Biochemist: The target is a putative pterin-4-alpha-carbinolamine dehydratase from Paracoccus: MTDRSKDKIVEGAPALLPDELRRALADLPDWRLAEDGKSICREWRFKNFRRAAQLANLAAWQAEAAGHHPDIAFGWGHARVTYATHSAGGVTMNDLIMAARLDTALG

The starting nanobody, numbered sequentially along its chain, is: QLQLVESGGGLVQAGGSLRLSCTASGSTNAMGWFRQGPGKEREFVAVIYVKTGGTYYVDSVKGRFTISRDNAKNTLYLQMNSLKSEDTAVYYCAAVAATPSDIEIYWGKGTRVTVSS

Predicted structure:
Amino acid sequence: MTDRSKDKIVEGAPALLPDELRRALADLPDWRLAEDGKSICREWRFKNFRRAAQLANLAAWQAEAAGHHPDIAFGWGHARVTYATHSAGGVTMNDLIMAARLDTALG
Amino acid sequence: QLQLVESGGGLVQAGGSLRLSCTASGSTNAMGWFRQGPGKEREFVAVIYVKTGGTYYVDSVKGRFTISRDNAKNTLYLQMNSLKSEDTAVYYCAAVAATPSDIEIYWGKGTRVTVSS
Repeated sequence: MTDRSKDKIVEGAPALLPDELRRALADLPDWRLAEDGKSICREWRFKNFRRAAQLANLAAWQAEAAGHHPDIAFGWGHARVTYATHSAGGVTMNDLIMAARLDTALG
Repeated sequence: QLQLVESGGGLVQAGGSLRLSCTASGSTNAMGWFRQGPGKEREFVAVIYVKTGGTYYVDSVKGRFTISRDNAKNTLYLQMNSLKSEDTAVYYCAAVAATPSDIEIYWGKGTRVTVSS
């Protein structure tokens, strides 16, 4: 499994081609590709609202540090983080890097 | 509950160096430093991922600051070289403790760094 968490965020990275993206996601088994192919997401379950908020805070923390931001949703007992690169119209290596960094902080 | 105890802050002249320390009372997945300058929001400075040893820095400190960790002492360090007045801030140690179904983020009380010009 490739550890992308150490890779650098690169401004202007292009959207990955479908075959590239499918292969790269094999290294991120907890992350799912959206049906339209333009975003990836991961969901968590927790015992209460506070734990879900802490996941959201961690994701926000890493986004500010990297300058590459997800959409974050959470409620009582659950959180979801979605990465996409809107300017590229899809999923870029930057999205995969951010997903890997979040997984590494949790693992 | 995990406790974080920072030390090493102080007054230093521009161009000087300072080393911050943070001792954690238990296991962590990631540790890092944040800072809050006068009238500013708290901002990320640097992180180290405990399992992999990977590090990441905000651009404004690259080449000047080095984050590291002593596993035996359970202690996080921030070596700050070539300090600038803009680095004046309260520096906070932070740590993430997580399992697949639980997560907590812990913060220290902060240590003050003042860089005189």

Structural biologist: Every structure and every effect on binding here is a computational prediction, not a measurement.

Biochemist: Does Ala30Leu in the binder give the target a stronger partner than the starting design?

Structural biologist: Yes, a stronger one is predicted, and it becomes the reference for the next step. Ala30 has no steady contact, whereas leucine reaches target Trp61. Binder Val47 also joins that ring, Tyr49 meets target Arg101, and binder Asn29 shifts its hydrogen bond from the target backbone at Leu106 to Ala105. Covering more of the greasy indole probably explains the gain.

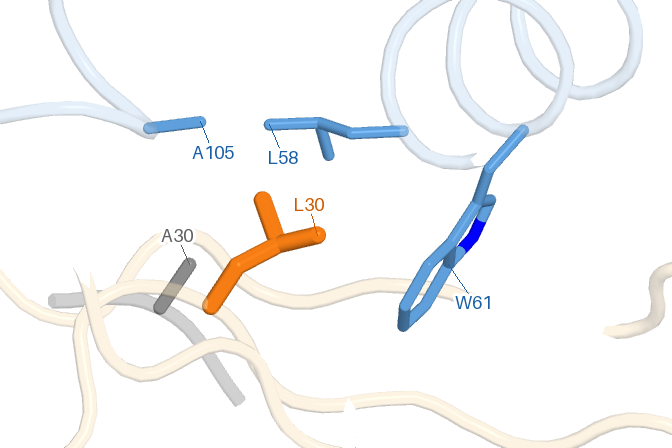
Ala30Leu, with the old side chain gray, the new one orange, and target Leu58, Trp61 and Ala105 blue. The close-ups each come from a single predicted structure, whose polar contacts are dashed; the description keeps to bonds found in a majority of the models.

Biochemist: What do Lys51Arg, Ser101Ile and Glu104Gln together do to binding?

Structural biologist: They weaken predicted binding. The binder's new arginine pairs with target Asp3 and hydrogen-bonds to target Thr104, while Ile101 only grazes target Phe46. But Gln104 gives up the salt bridges to target Arg50 and Arg51 and the hydrogen bond to Gln54. Losing that charge may outweigh the gains.

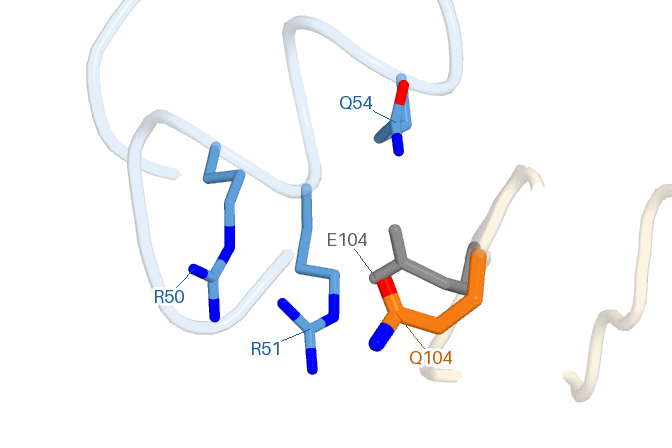
Glu104Gln beside target Arg50, Arg51 and Gln54.

Biochemist: Does the Tyr56Phe variant lose affinity?

Structural biologist: No, predicted affinity is preserved, and the reference stays. The ring still rests against target Arg101. The hydrogen bonds to that arginine and the target's Ser5 backbone disappear, so the hydroxyl seems to add little.

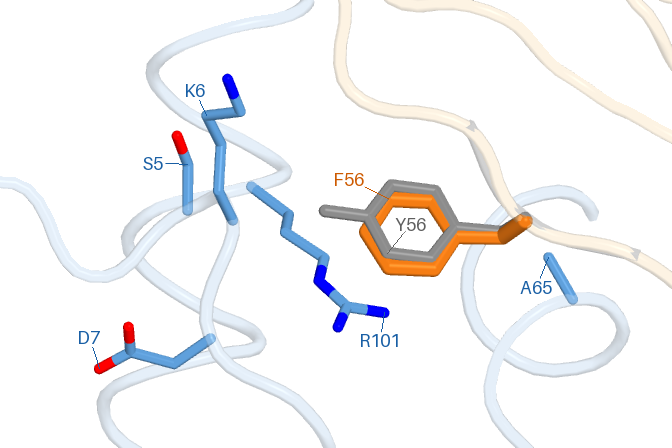
Tyr56Phe beside target Ser5 and Arg101.

Biochemist: Do Thr52Asn and Val96Leu undermine what the reference does well?

Structural biologist: No, they are predicted to build on it, and both carry forward. Asn52 keeps contact with target Lys6 and hydrogen-bonds to it and to Ser5. Leu96 stays against target Leu58 and trades Trp61 for Ala105, while binder Ile105 picks up Trp61. Better polar pairing, a snugger hydrophobic fit or both could be responsible.

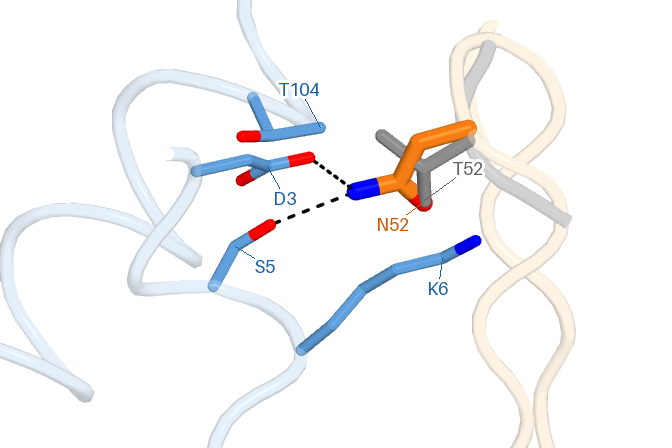
Thr52Asn among target Asp3, Ser5 and Lys6.

Biochemist: Ala97Ser would impair recognition of the target. True?

Structural biologist: Not true; modelled recognition stays steady, and the reference is unchanged. Neither side chain makes a lasting target contact, which probably leaves the added hydroxyl little to affect.

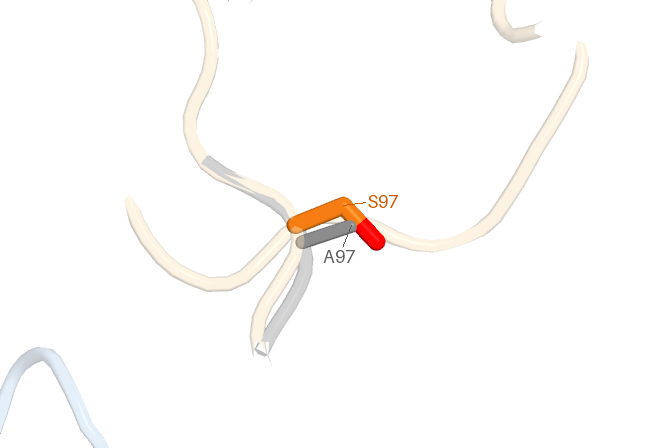
Ala97Ser, with no target residue close enough to draw.

Biochemist: Do Asp102Trp and Ile103Trp make a stronger partner than the reference?

Structural biologist: No, a weaker one is predicted. Trp102 still lies against target Arg51 but cannot form aspartate's salt bridge. Trp103 keeps target Phe46 and reaches Trp44 and Leu106, yet leaves the helix residues Arg51, Gln54, Leu55 and Leu58. The bulky rings seem a poor exchange for charge pairing and a close fit along that helix.

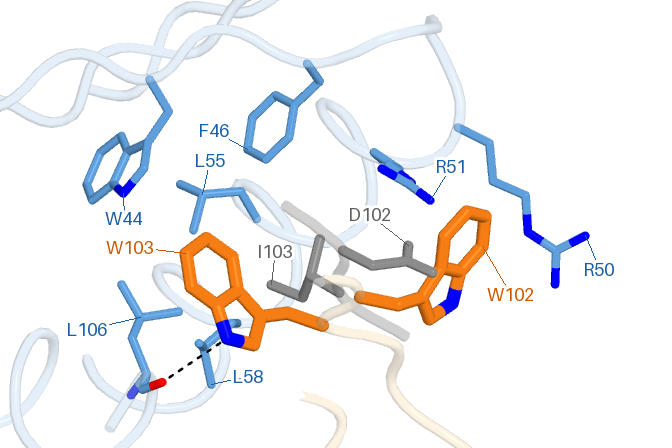
Asp102Trp and Ile103Trp with target Trp44, Phe46, Arg51 and Leu106.

Biochemist: What do Lys51Met and Asn52Arg do to binding?

Structural biologist: They weaken it sharply in the prediction. Met51 loses lysine's contact with target Thr104. Arg52 merely brushes target Lys6, without asparagine's hydrogen bonds to Ser5 and Lys6. Arginine may be too long for that spot, though either swap could contribute.

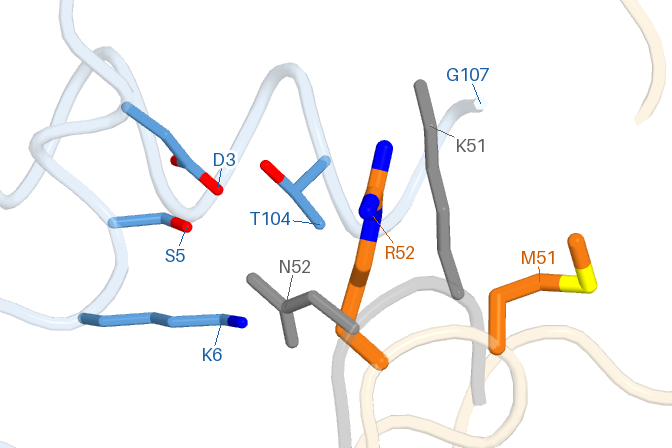
Lys51Met and Asn52Arg near target Ser5, Lys6 and Thr104.

Biochemist: Does the variant with Leu30Ile and Gly32Trp lose affinity?

Structural biologist: Yes, computed affinity falls. Binder Trp32 reaches target Leu58 and Trp61, and binder Trp107 also meets Trp61. However, binder positions 30, 44 and 47 all lose their hold on that ring. The new tryptophan appears to displace an existing cluster, and isoleucine's earlier branch may also fit less well.

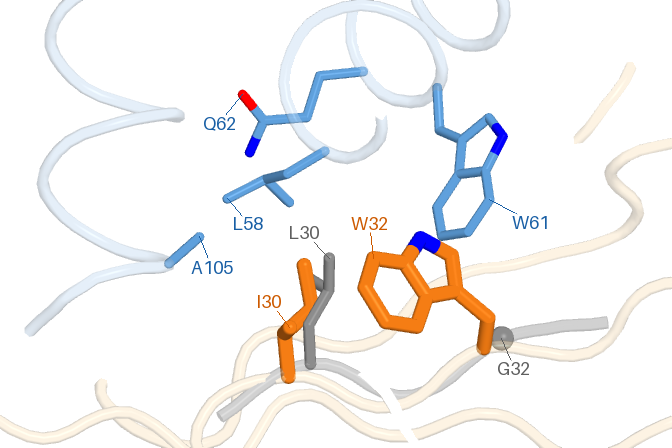
Leu30Ile and Gly32Trp around target Leu58 and Trp61.

Biochemist: Do Leu96Ile and Glu104Asp undermine the reference's strengths?

Structural biologist: Yes, severely, according to the prediction. Ile96 keeps target Leu58 but loses Ala105. The shorter Asp104 pairs with target Arg51 instead of Arg50 and drops the hydrogen bond to Gln54, while binder Asp102 loses its own bridge to Arg51. Both swaps conserve chemistry, so shape and reach probably matter here.

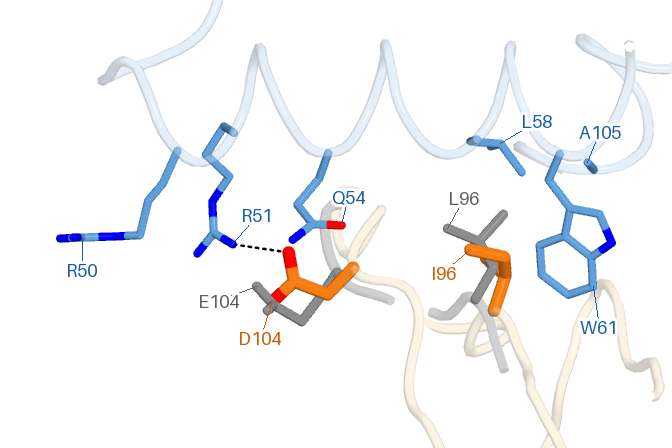
Leu96Ile and Glu104Asp with target Arg50, Arg51, Gln54, Leu58 and Ala105.

Biochemist: Gly53Lys with Ile105Leu would impair recognition. True?

Structural biologist: True, predicted recognition is greatly impaired. Gly53 has no steady contact, and lysine only skims target Lys6. Leu105 keeps target Asn57 and Trp61 but exchanges Leu58 for Gln54. Losing that hydrophobic contact may hurt, as may losing glycine's backbone freedom, but the contacts hardly explain so large a drop.

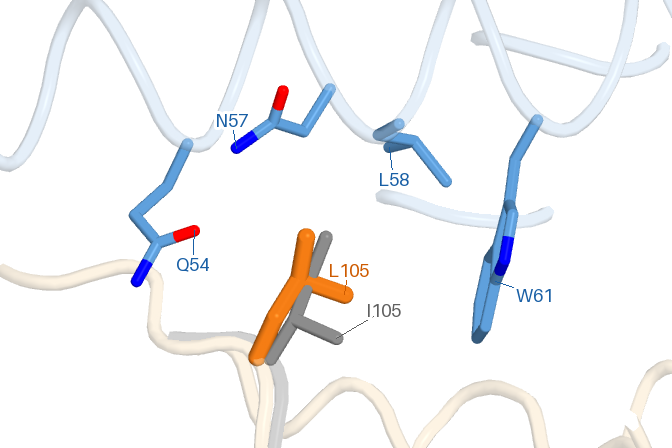
Ile105Leu beside target Gln54, Asn57, Leu58 and Trp61.

Biochemist: Do Leu30Trp and Gly53Trp give the target a stronger partner?

Structural biologist: No, a far weaker one is expected. Trp30 touches target Leu58 and Ala105 as well as Trp61, but binder Phe44 and Val47 come away from Trp61, as in the step with Gly32Trp. That again suggests crowding. Trp53 finds no steady partner and might strain its loop.

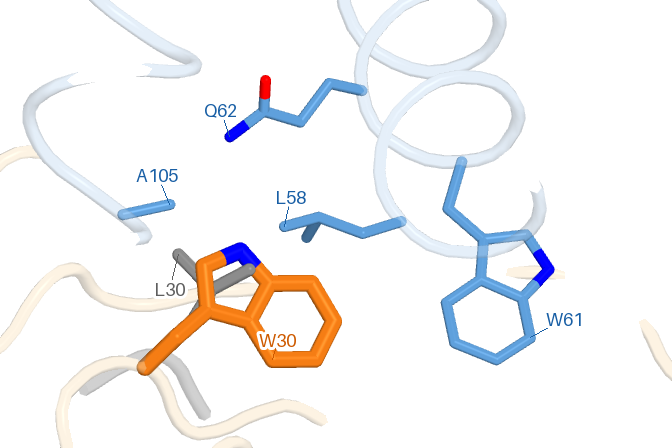
Leu30Trp among target Leu58, Trp61 and Ala105.

Biochemist: What do Leu96Val and Thr99Ser do to binding?

Structural biologist: They weaken modelled binding. Valine scarcely reaches target Leu58 and Ala105, where leucine sits firmly. Binder Asp102 also loses target Arg51, and binder Ile105 loses Leu58. Position 99 has no steady contact either way, so the shorter side chain at 96 is the likelier cause.

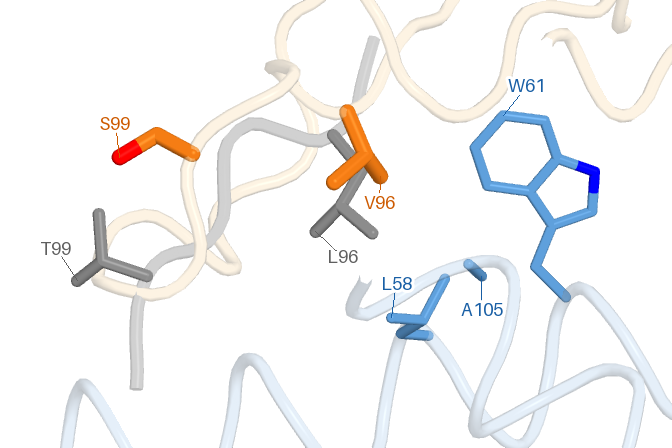
Leu96Val and Thr99Ser with target Leu58, Trp61 and Ala105.

Biochemist: Does the variant with Gly54Ala, Tyr56Phe and Ser101Asp lose affinity?

Structural biologist: No, it gains predicted affinity, and all three swaps enter the reference. Ala54, like glycine, only grazes target Lys6. Phe56 keeps target Arg101 without tyrosine's hydrogen bonds, a neutral change on its own earlier. Binder Asp101 has no steady contact, where serine brushes target Phe46. Its charge might suit the arginine-bearing target surface, but the contacts do not explain the gain.

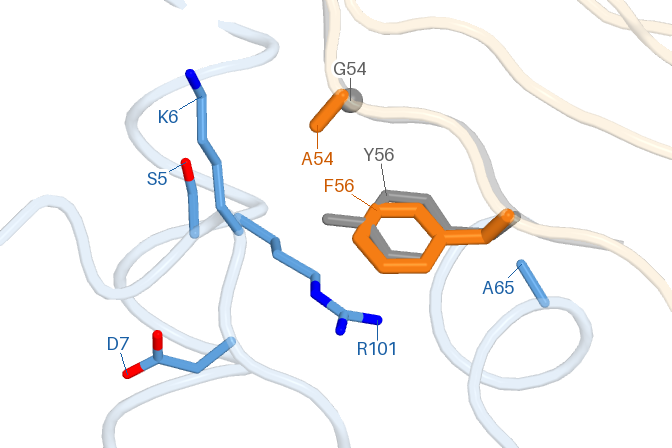
Gly54Ala and Tyr56Phe near target Ser5, Lys6 and Arg101.

Biochemist: Do Asn52Asp and Leu96Val undermine this reference?

Structural biologist: Yes, they are predicted to undermine it badly. In the reference, Asn52 now also hydrogen-bonds to target Asp3. Aspartate keeps the bonds to target Ser5 and Lys6 but sets a negative charge beside Asp3, probably repelling it. Val96 trades target Ala105 for Trp61 and may share the blame.

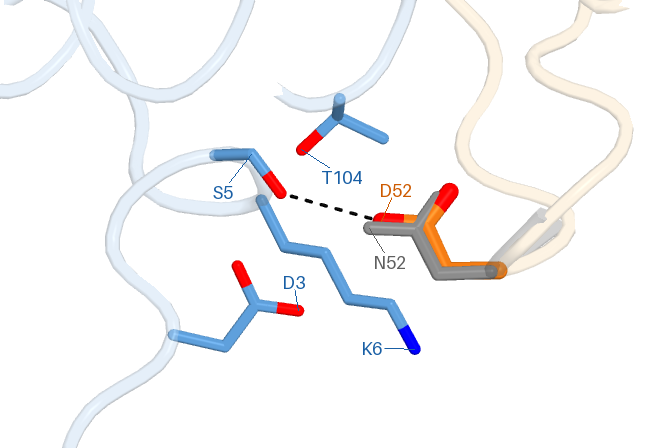
Asn52Asp beside target Asp3, Ser5 and Lys6.

Biochemist: Asn52Tyr would impair recognition. True?

Structural biologist: True, computed recognition suffers greatly. Tyrosine leans against target Lys6 and Thr104, but the hydrogen bonds to target Asp3, Ser5 and Lys6 vanish. This swap stands alone, so it is the clearest sign that ring contact cannot replace the small amide's polar network.

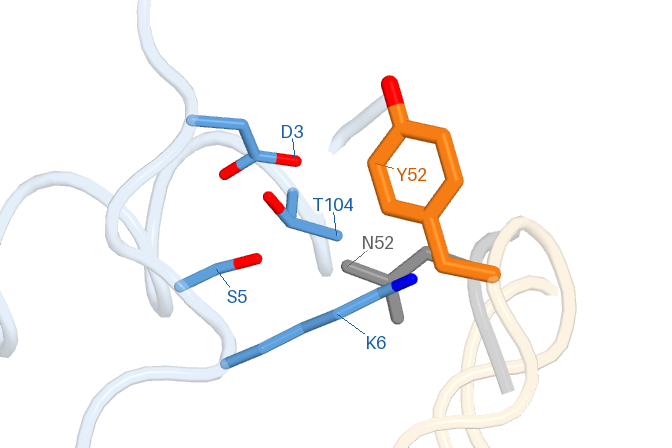
Asn52Tyr with target Asp3, Ser5, Lys6 and Thr104.

Biochemist: Does Tyr49Trp make a stronger partner than the reference?

Structural biologist: No, a weaker one is predicted. Tryptophan keeps contact with target Arg101, Thr104 and Ala105, but hydrogen-bonds to the Arg101 backbone instead of target Gln62. Tyrosine's size and hydroxyl seem better matched to this site.

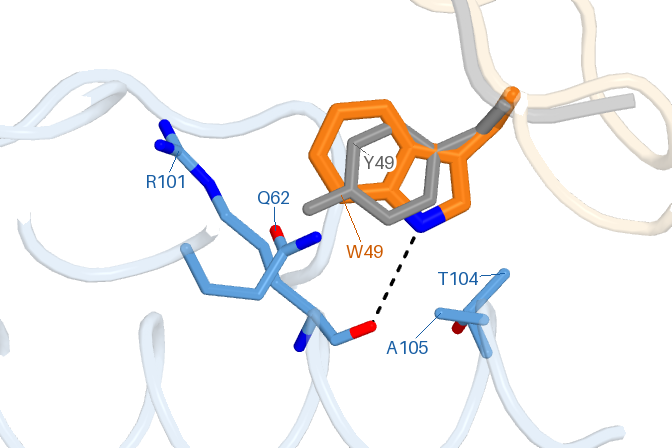
Tyr49Trp among target Gln62, Arg101, Thr104 and Ala105.

Biochemist: What do Tyr49Leu, Ala95Asp and Leu96Ser do to binding?

Structural biologist: They greatly weaken predicted binding. Leu49 loses the hydrogen bond to target Gln62 and the contact with Arg101. Ser96 gives up leucine's close fit against target Leu58 and Ala105. Asp95, like alanine, hardly meets target Trp61, but brings a charge near that hydrophobic patch. Any of these could be costly.

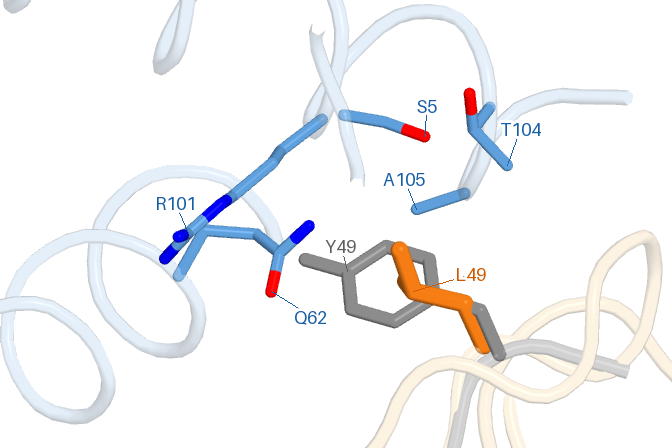
Tyr49Leu beside target Gln62, Arg101, Thr104 and Ala105.

Biochemist: Does the variant with Asn52Asp and Ile105Leu lose affinity?

Structural biologist: Yes, much of the predicted affinity is lost. Asp52 again sits near the like charge of target Asp3, this time also without the hydrogen bonds to Ser5 and Lys6. Leu105 holds target Trp61 but releases Asn57 and Leu58. Both look harmful, though neither is tested alone.

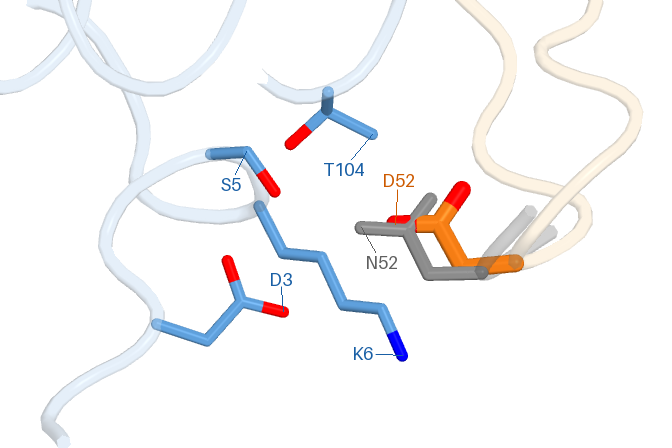
Asn52Asp near target Asp3, Ser5, Lys6 and Thr104.

Biochemist: Do Tyr49Asp and Asp102Trp undermine what the reference does well?

Structural biologist: Yes, the prediction is far worse. The binder cannot be placed reliably, so its new contacts are unknown. The swaps remove the tyrosine that bonds to target Gln62 and the acid that pairs with target Arg51, plausibly loosening separate parts of the interface at once.

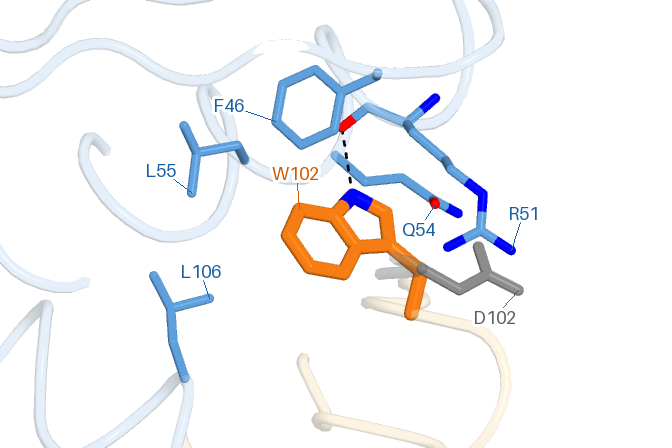
Asp102Trp with target Phe46, Arg51 and Gln54.

Biochemist: Which design comes out best overall?

Structural biologist: The one carrying Ala30Leu, Thr52Asn, Gly54Ala, Tyr56Phe, Val96Leu and Ser101Asp. It is predicted to bind far better than the start, with a confidently modelled interface: QLQLVESGGGLVQAGGSLRLSCTASGSTNLMGWFRQGPGKEREFVAVIYVKNGATFYVDSVKGRFTISRDNAKNTLYLQMNSLKSEDTAVYYCAALAATPDDIEIYWGKGTRVTVSS

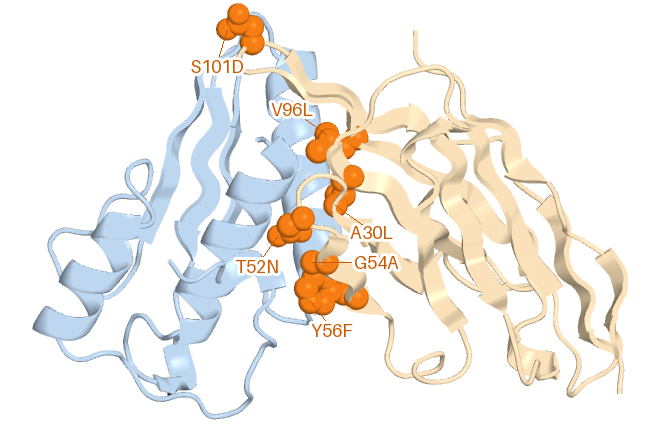
The final complex, with the target pale blue, the binder pale orange, and side chains that differ from the start as orange spheres.

Biochemist: What does this target want from a binder?

Structural biologist: The predictions favor a closely fitted hydrophobic surface. Binder Leu30, Phe34, Phe44, Val47 and Ile105 surround target Trp61, binder Leu96 spans target Leu58 and Ala105, and binder Ile103 lies against target Phe46 and Leu55.

Around that core, they favor tyrosine at binder position 49 for target Gln62, and a small neutral amide at 52 for target Asp3, Ser5 and Lys6. Binder Asp102 and Glu104 supply acids of suitable reach for target Arg51 and Arg50. Position 56 does without its hydroxyl, and 97 tolerates serine.

They disfavor bulk or negative charge at binder position 52, replacing Tyr49, tryptophan at 30, 32 or 103, shrinking Leu96, and removing the paired acids. Variants that replace Gly53, shorten Glu104 or interchange leucine and isoleucine also fare poorly. Most of these warnings come from combined swaps, so the firmest are those against Asn52Tyr and Tyr49Trp.